Substitutions in a nanobody designed against a clostridial PTS EIIB protein

The target is a PTS EIIB type-2 domain-containing protein from Clostridia, and the sequence shown may be one domain of it. The site addressed by the binder, a 117-residue nanobody, spans a helical surface, neighbouring strands and nearby loops.

Target sequence: MKRIMAVCGSGLGSSFMVEMNITEVLRELGVEDQYEASHTSLADVTASDADIFVTGLDLADSASHLPELIVLDSLLDRDELKRKISEKLGL

Starting nanobody: QLQLVESGGGLVQAGGSLRLSCTASGSYTEAGWFRQGPGKEREFVAYIIVSDGSTYYADSVKGRFTISRDNAKNTLYLQMNSLKSEDTAVYYCAASQPRGRIYRLVWGKGTRVTVSS

The predicted pose of the binder on its target:
Amino acid sequence: MKRIMAVCGSGLGSSFMVEMNITEVLRELGVEDQYEASHTSLADVTASDADIFVTGLDLADSASHLPELIVLDSLLDRDELKRKISEKLGL
Amino acid sequence: QLQLVESGGGLVQAGGSLRLSCTASGSYTEAGWFRQGPGKEREFVAYIIVSDGSTYYADSVKGRFTISRDNAKNTLYLQMNSLKSEDTAVYYCAASQPRGRIYRLVWGKGTRVTVSS
Repeated sequence: MKRIMAVCGSGLGSSFMVEMNITEVLRELGVEDQYEASHTSLADVTASDADIFVTGLDLADSASHLPELIVLDSLLDRDELKRKISEKLGL
Repeated sequence: QLQLVESGGGLVQAGGSLRLSCTASGSYTEAGWFRQGPGKEREFVAYIIVSDGSTYYADSVKGRFTISRDNAKNTLYLQMNSLKSEDTAVYYCAASQPRGRIYRLVWGKGTRVTVSS
């Protein structure tokens, strides 16, 4: 089981919504049985917490130490998320 | 293990009102409502941050829906007013359960809302 983690800044709950969108995208791509989603804050995250990380453009520089980082121009754009996850997974 | 139980769904005429409830068996830091209409993807409706009571809404429901919480009952509410046929969906309660430094979403089973014209 591989792990995808949403990483966001202050507590607006955007990582909550990004995690939901990740779960739905994984279902649409047919890989929901191979991946699990979670979220945390940038302040709490470490590189070993997941295999793939998803963050917003405003945090990209601060999160550049994370492996397999997906950077979203718009956190809530489901189409952007699906495209970028698909590319990361080679689908 | 955190469990969420929704109630209050049903059949309602367009223009009407309905209040959904979600009772939780334990603590969470954020919670919200999501919905999935016929043939559609599950979409965000509203959420609330427990620590300060801040609320956020999808544009499609702003001004019509209100999320709130009763701390004493550990119950989340969604007041839905001015209902439209496009609000027809299964409504899910979801909450962010802490697991050390990370969080995972926990989902309820859903409650069906049908808005007839």

On the target, the helical part of the site includes L12, F16, M17, E19 and M20. The strands contribute M5 and the stretch from E36 to T40, with D44 and D49 nearby. Numbering is sequential along each chain and follows no antibody scheme.

All structures and binding changes here come from computational prediction, and none is measured. Each variant is compared with the template, the best design up to that point, which at first is the starting nanobody.

1. Problem: Characterise the binding outcome of L105K. Solution: Predicted binding is severely impaired, and the template keeps leucine. L105, in the binder's CDR3 loop, lies against target F16, E19 and M20, and its backbone hydrogen-bonds to E19. The lysine variant cannot be placed reliably on the target, so its contacts are unknown. A long, charged side chain plausibly fits poorly beside the nonpolar F16 and M20.

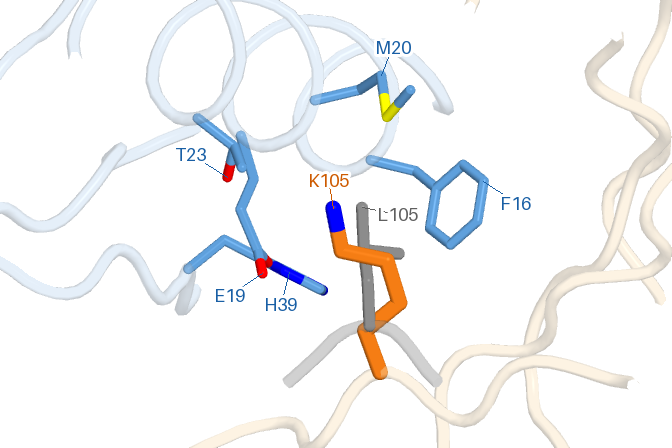
L105K is shown with target F16, E19, M20, T23 and H39, with the old side chain in gray, the new one in orange and target residues in blue. Each close-up shows one of several predicted models, with close polar atoms joined by dashes; the text goes by what most predictions agree on, which may be fewer bonds.

2. Problem: Could A31W weaken the interaction with the target? Solution: Unlikely in this template; predicted binding stays similar, and alanine is retained. Position 31, in the binder's CDR1 region, only grazes target F16 as either residue. Elsewhere, binder Y47 loses its hydrogen bond to the target G13 backbone, while binder Y56 and S96 lose packing against target L12 and F16, respectively, at no evident cost.

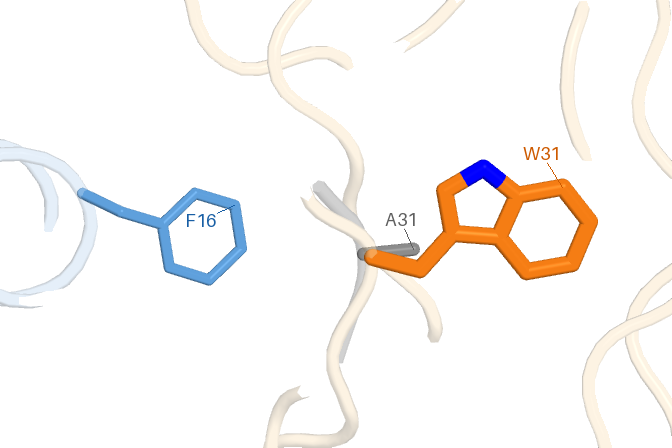
A31W is shown beside target F16.

3. Problem: If L105V were made, would binding to the target suffer? Solution: No, it is predicted to hold steady, and the template is unchanged. Valine keeps the contacts with target F16 and E19, including the backbone hydrogen bond, but no longer reaches M20. Target L12 exchanges binder Y47 and Y56 for E30 and Y103. The full length of leucine appears dispensable.

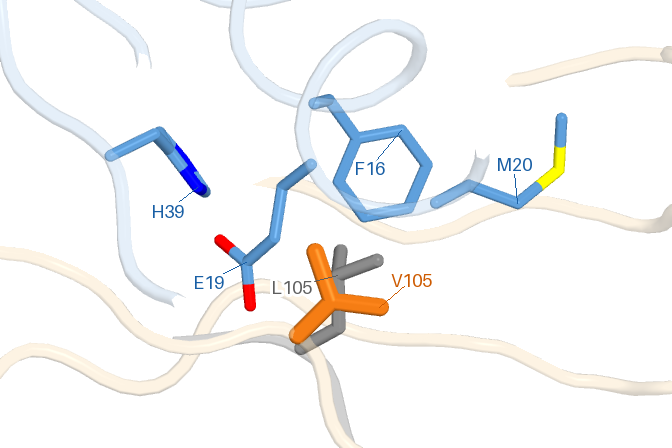
L105V is shown with target F16, E19, M20 and H39.

4. Problem: Does L105F tend to improve or spoil binding? Solution: It tends to spoil predicted binding, so leucine stays. The ring retains target F16 and E19 and reaches S15 and H39, but gives up M20. Binder R42 also loses its backbone hydrogen bond to target R78, and binder Y47 its packing on target L12. Extra bulk here may disturb the fit elsewhere.

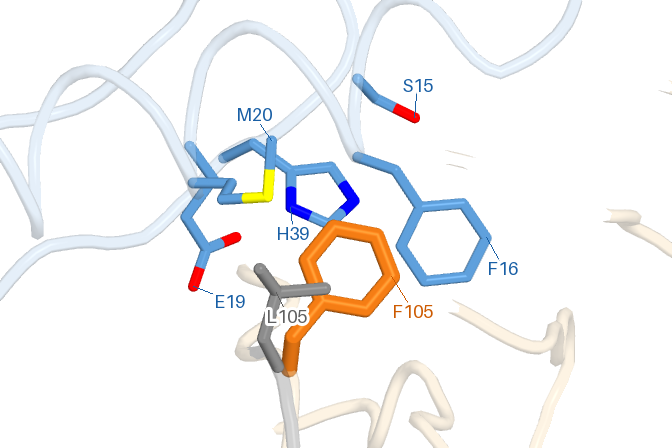
L105F is shown with target S15, F16, E19, M20 and H39.

5. Problem: What is R101H likely to do to binding? Solution: It is predicted to enhance it, and this variant becomes the template. In CDR3, R101 forms a salt bridge with target D49 and a hydrogen bond to the target D44 backbone. Histidine instead rests against both aspartates and hydrogen-bonds to D49, preserving the backbone bond to target T40. A compact polar ring seems to suit this acidic patch better than a flexible, charged chain.

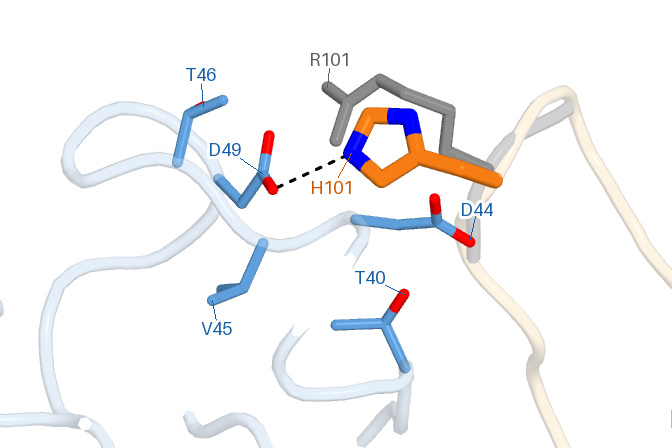
R101H is shown with target T40, D44, V45, T46 and D49.

6. Problem: Characterise the effect of I102L on binding. Solution: Modelled binding is greatly impaired, and isoleucine remains. Binder I102, also in CDR3, sits against target M5 and D49. Leucine touches both and adds T40, so the contacts do not explain the loss. One possibility is that isoleucine's branch at the beta carbon, next to the backbone, helps hold the loop in a suitable shape.

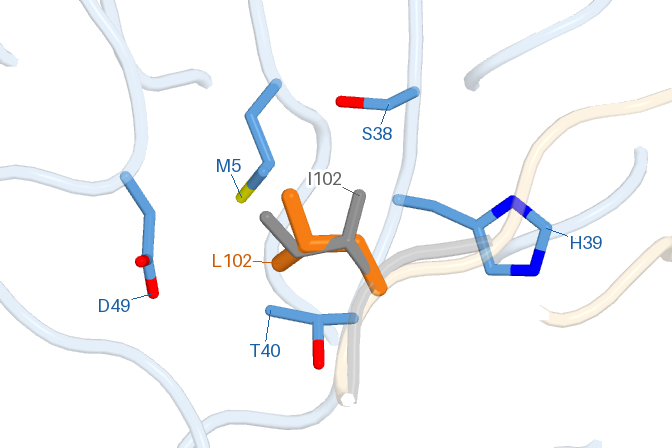
I102L is shown with target M5, S38, H39, T40 and D49.

7. Problem: Could Y103H weaken the interaction? Solution: Unlikely; it is expected to stay similar, and the template keeps tyrosine. Both rings lie against target H39, and both residues hydrogen-bond to it backbone to backbone. That bond needs no particular side chain, which may explain the tolerance at this CDR3 position.

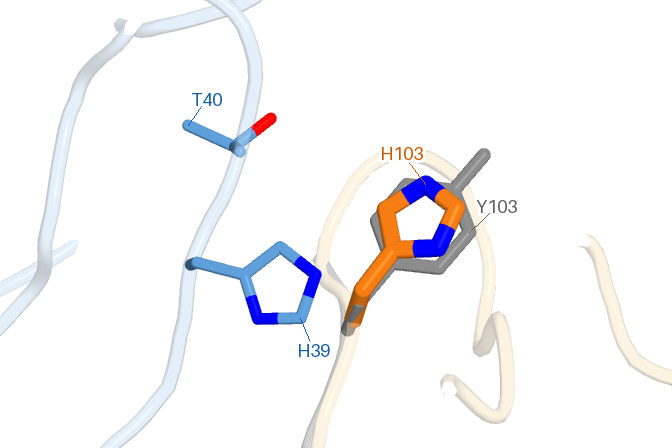
Y103H is shown with target H39 and T40.

8. Problem: If R104N were made, would binding suffer? Solution: No, computed binding holds steady, and the substitution is not carried forward. Binder R104 makes a salt bridge with target E36 and leans on S38. Asparagine replaces these with a hydrogen bond to the target A37 backbone, while binder Y47 gains contact with target F16. The salt bridge appears replaceable.

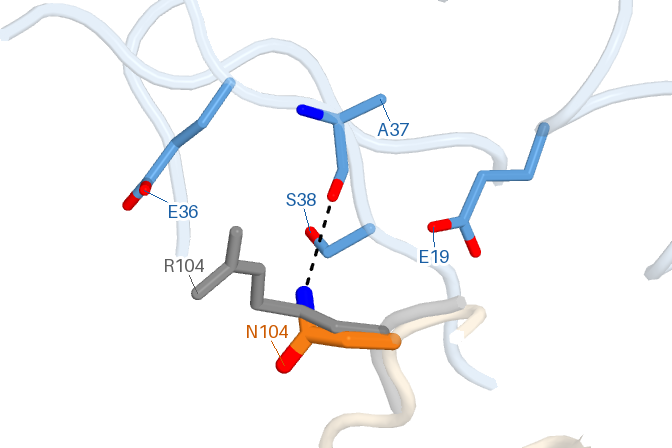
R104N is shown with target E19, E36, A37 and S38.

9. Problem: Would H101Y tend to improve or spoil binding? Solution: In the predictions it seems to do neither, so histidine stays. Tyrosine reproduces the packing against target D44 and D49, the hydrogen bond to D49 and the backbone bond to T40. This supports the idea that the patch suits a ring bearing a hydrogen-bonding group.

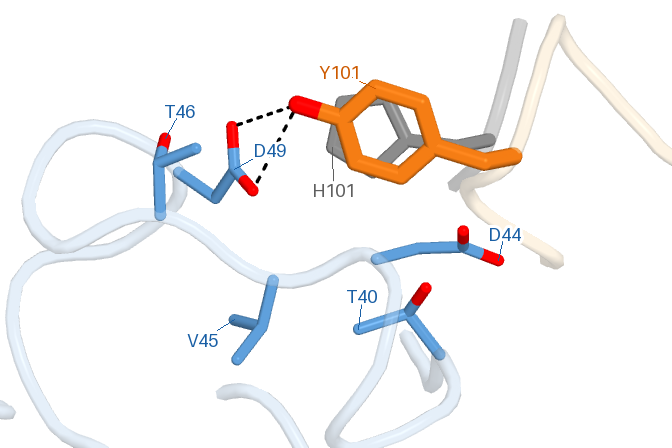
H101Y is shown with target T40, D44, V45, T46 and D49.

10. Problem: What is L105H likely to do to binding? Solution: It is predicted to diminish it, and leucine is kept. Histidine still touches target F16 and E19 and adds a side-chain hydrogen bond to E19, but loses M20. Valine also loses M20 without penalty, so the likelier difficulty is the ring's bulk, as with phenylalanine, perhaps compounded by polarity.

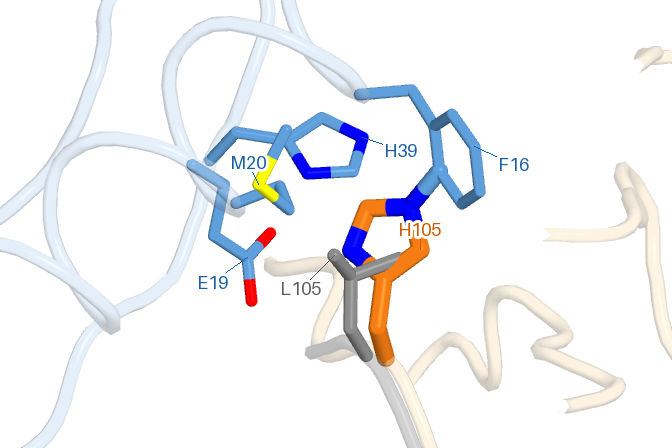
L105H is shown with target F16, E19, M20 and H39.

11. Problem: Characterise the binding outcome of Y103L. Solution: Predicted binding is essentially unchanged, and tyrosine stays. Leucine preserves the packing and the backbone pairing with target H39, and binder E30 gains a hydrogen bond to that same histidine. An aromatic ring seems unnecessary at position 103.

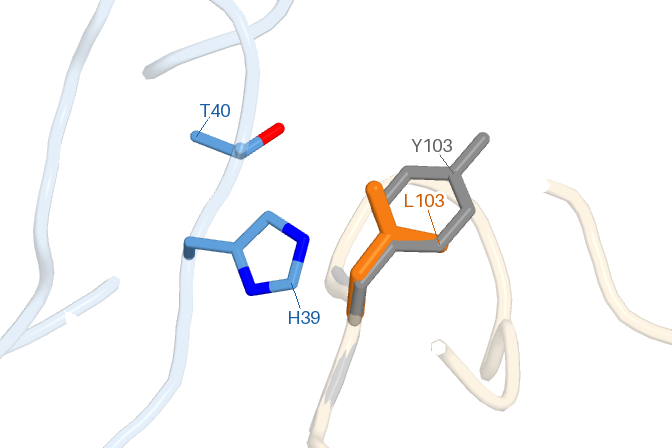
Y103L is shown with target H39 and T40.

12. Problem: Could A31V weaken the interaction? Solution: Unlikely; the modelled interaction stays similar, and alanine remains. Like alanine, valine makes only glancing contact with target F16. Binder Y47 picks up packing against target F16 and M17, but this brings no clear advantage.

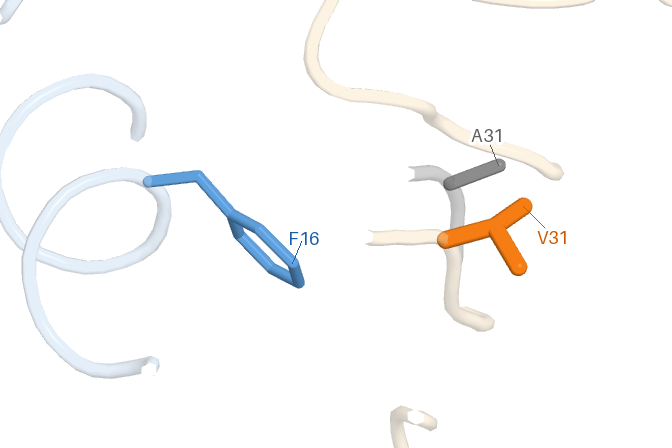
A31V is shown beside target F16.

13. Problem: If S96F were made, would binding suffer? Solution: Yes, it is predicted to suffer, so serine is retained. In the current template, S96, near the start of CDR3, only brushes target F16 and H39. Phenylalanine presses against both, as well as S15 and E19. These are the target residues that F105 reaches, which suggests that this area accommodates an added large ring poorly, despite the extra contact.

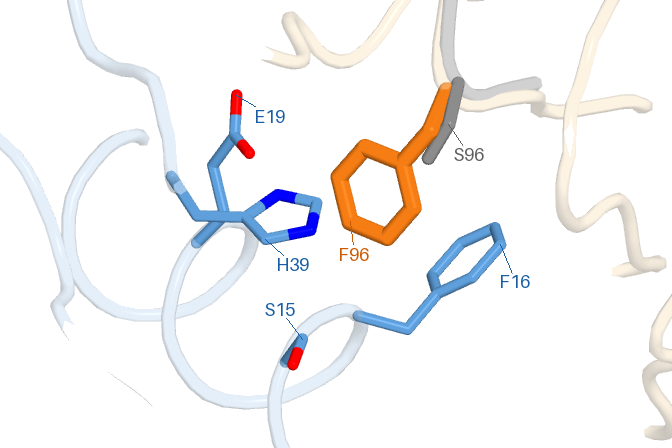
S96F is shown with target S15, F16, E19 and H39.

14. Problem: Does H101N tend to improve or spoil binding? Solution: It tends to spoil computed binding, and histidine stays. Asparagine keeps the backbone bond to target T40 and the hydrogen bond to D49, but loses the packing against D44 and D49. Since histidine and tyrosine both supply that packing, the ring's surface probably matters beyond its hydrogen bond.

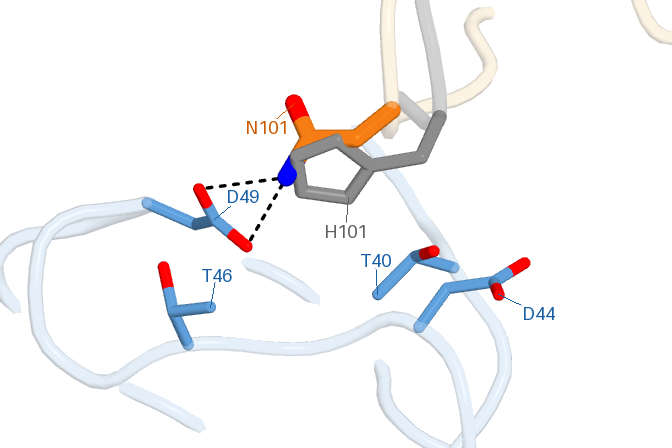
H101N is shown with target T40, D44, T46 and D49.

15. Problem: What is E30V likely to do to binding? Solution: It is expected to enhance it, and V30 joins H101 in the template. In CDR1, E30 places a charged side chain against target F16. Valine touches both F16 and L12, while binder Y47 gains contact with target F16 and M17, and binder Y56 with M17. A small nonpolar residue is probably a better match for this hydrophobic surface than a carboxylate, which is costly to shield from water.

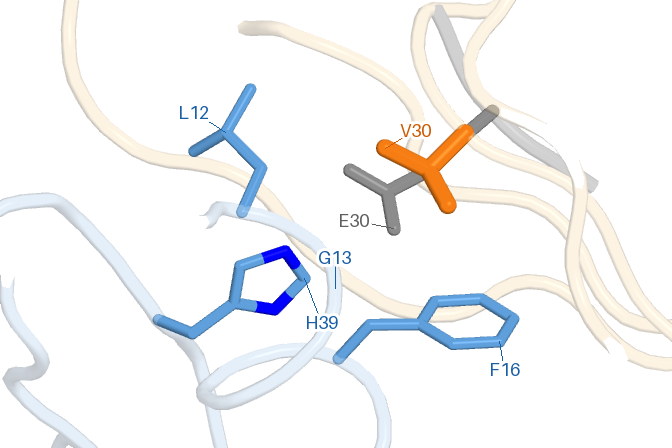
E30V is shown with target L12, G13, F16 and H39.

16. Problem: Characterise the effect of L105A on binding. Solution: Predicted binding is improved, and A105 enters the template alongside V30 and H101. Alanine gives up leucine's packing on target E19 but keeps the backbone bond to it, and still touches F16 and M20. Binder A94, S96 and W107 gain packing against target M20, H39 and E24, respectively. Meanwhile, binder V30 loses target L12, and binder Y47 and Y56 lose M17. The smaller side chain may let its neighbours settle closer to the helix.

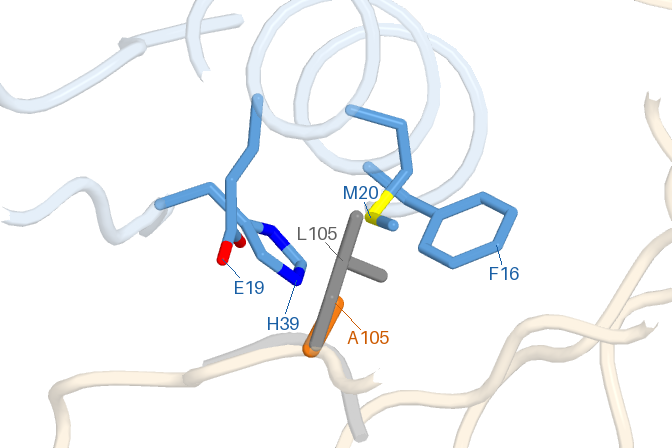
L105A is shown with target F16, E19, M20 and H39.

17. Problem: Could I102T weaken the interaction? Solution: Unlikely; it is predicted to stay similar, and isoleucine is kept. Threonine retains target M5 and D49 and adds T40. Binder V30, I49 and S96 gain contact with target L12, G11 and F16, respectively, while binder H101 loses its packing on D44. Threonine and leucine touch the same target residues yet fare very differently, which hints that the beta branch shared by threonine and isoleucine matters.

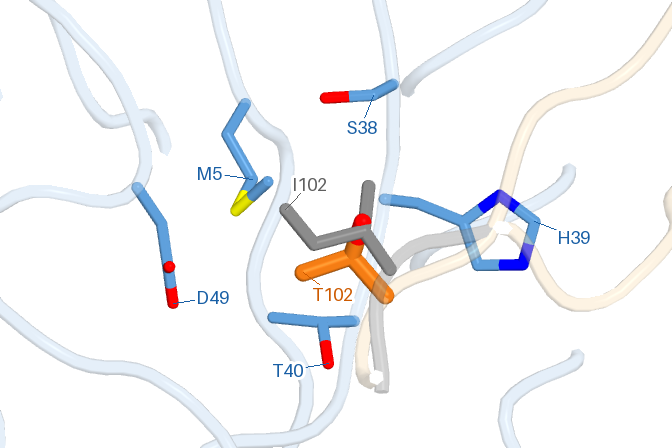
I102T is shown with target M5, S38, H39, T40 and D49.

18. Problem: If I102K were made, would binding suffer? Solution: Yes, predicted binding suffers badly, and isoleucine remains. Lysine still touches target M5 and trades packing on D49 for a hydrogen bond to its backbone, but brings a positive charge near target R3. Binder H101 also loses its packing on target D44, although that is tolerated with threonine. Repulsion and the missing beta branch are the more plausible causes.

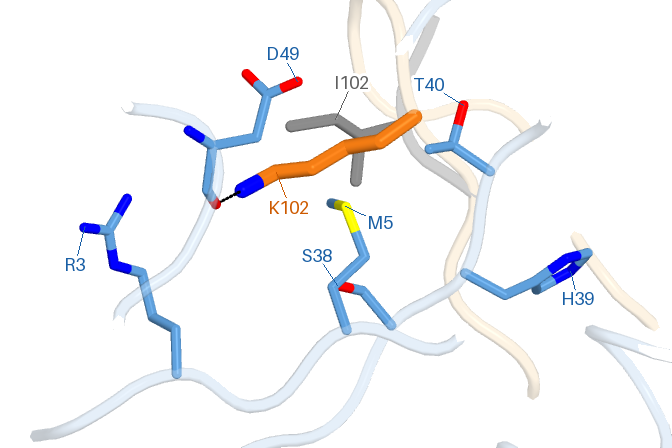
I102K is shown with target R3, M5, S38, H39, T40 and D49.

19. Problem: In the current template, does A31W tend to improve or spoil binding? Solution: It spoils predicted binding severely, so alanine stays. Tryptophan, like alanine, scarcely meets target F16. Binder V30 gains target L12 and G13, and binder S96 gains F16, but the packing that arrives with A105 disappears: binder A94, S96 and W107 against target M20, H39 and E24. The bulk may act indirectly by shifting the nanobody's fit. The same substitution is neutral in variant 2, so tolerance depends on the template.

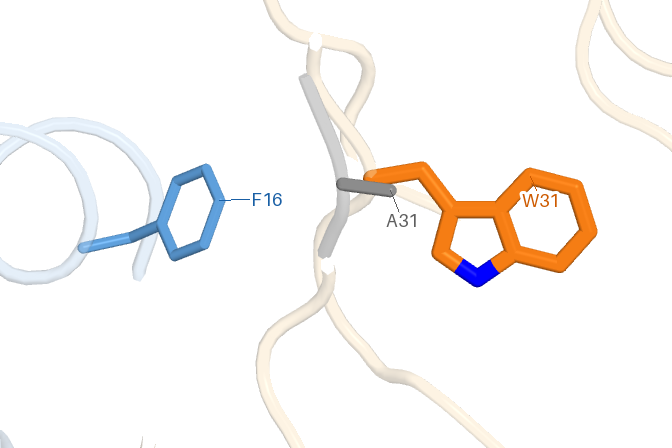
A31W is shown beside target F16.

The best design overall carries E30V, R101H and L105A. It is predicted to bind far better than the starting nanobody, and its interface is modelled with confidence.

Final nanobody: QLQLVESGGGLVQAGGSLRLSCTASGSYTVAGWFRQGPGKEREFVAYIIVSDGSTYYADSVKGRFTISRDNAKNTLYLQMNSLKSEDTAVYYCAASQPRGHIYRAVWGKGTRVTVSS

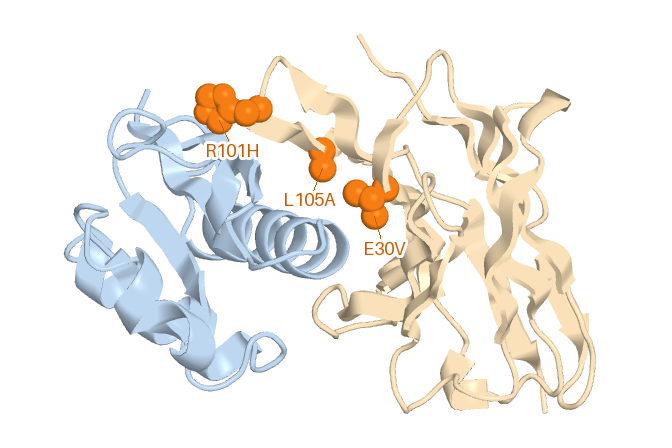
The whole final complex is shown with the target in pale blue, the binder in pale orange and the side chains changed by E30V, R101H and L105A as orange spheres.

The predictions favor a binder that covers the target's hydrophobic helix, around F16, M17 and M20, without crowding it. Binder F34, F44, Y47, A94 and W107 provide much of this cover, although no variant tests them. Valine is preferred to glutamate at binder position 30, and alanine does best at 105. Rings or lysine at 105 and phenylalanine at 96 are best avoided, and position 31 is safest kept small.

Along the target's strand and acidic patch, the favored binder makes backbone hydrogen bonds from positions 101 and 103 to target T40 and H39. Position 101 does best with a hydrogen-bonding ring, histidine or tyrosine, against target D44 and D49. Position 102 favors a beta-branched residue, isoleucine or threonine, beside target M5, and strongly disfavors leucine and lysine. Binder positions 103 and 104 are more forgiving, accepting each replacement tried with little change in predicted binding.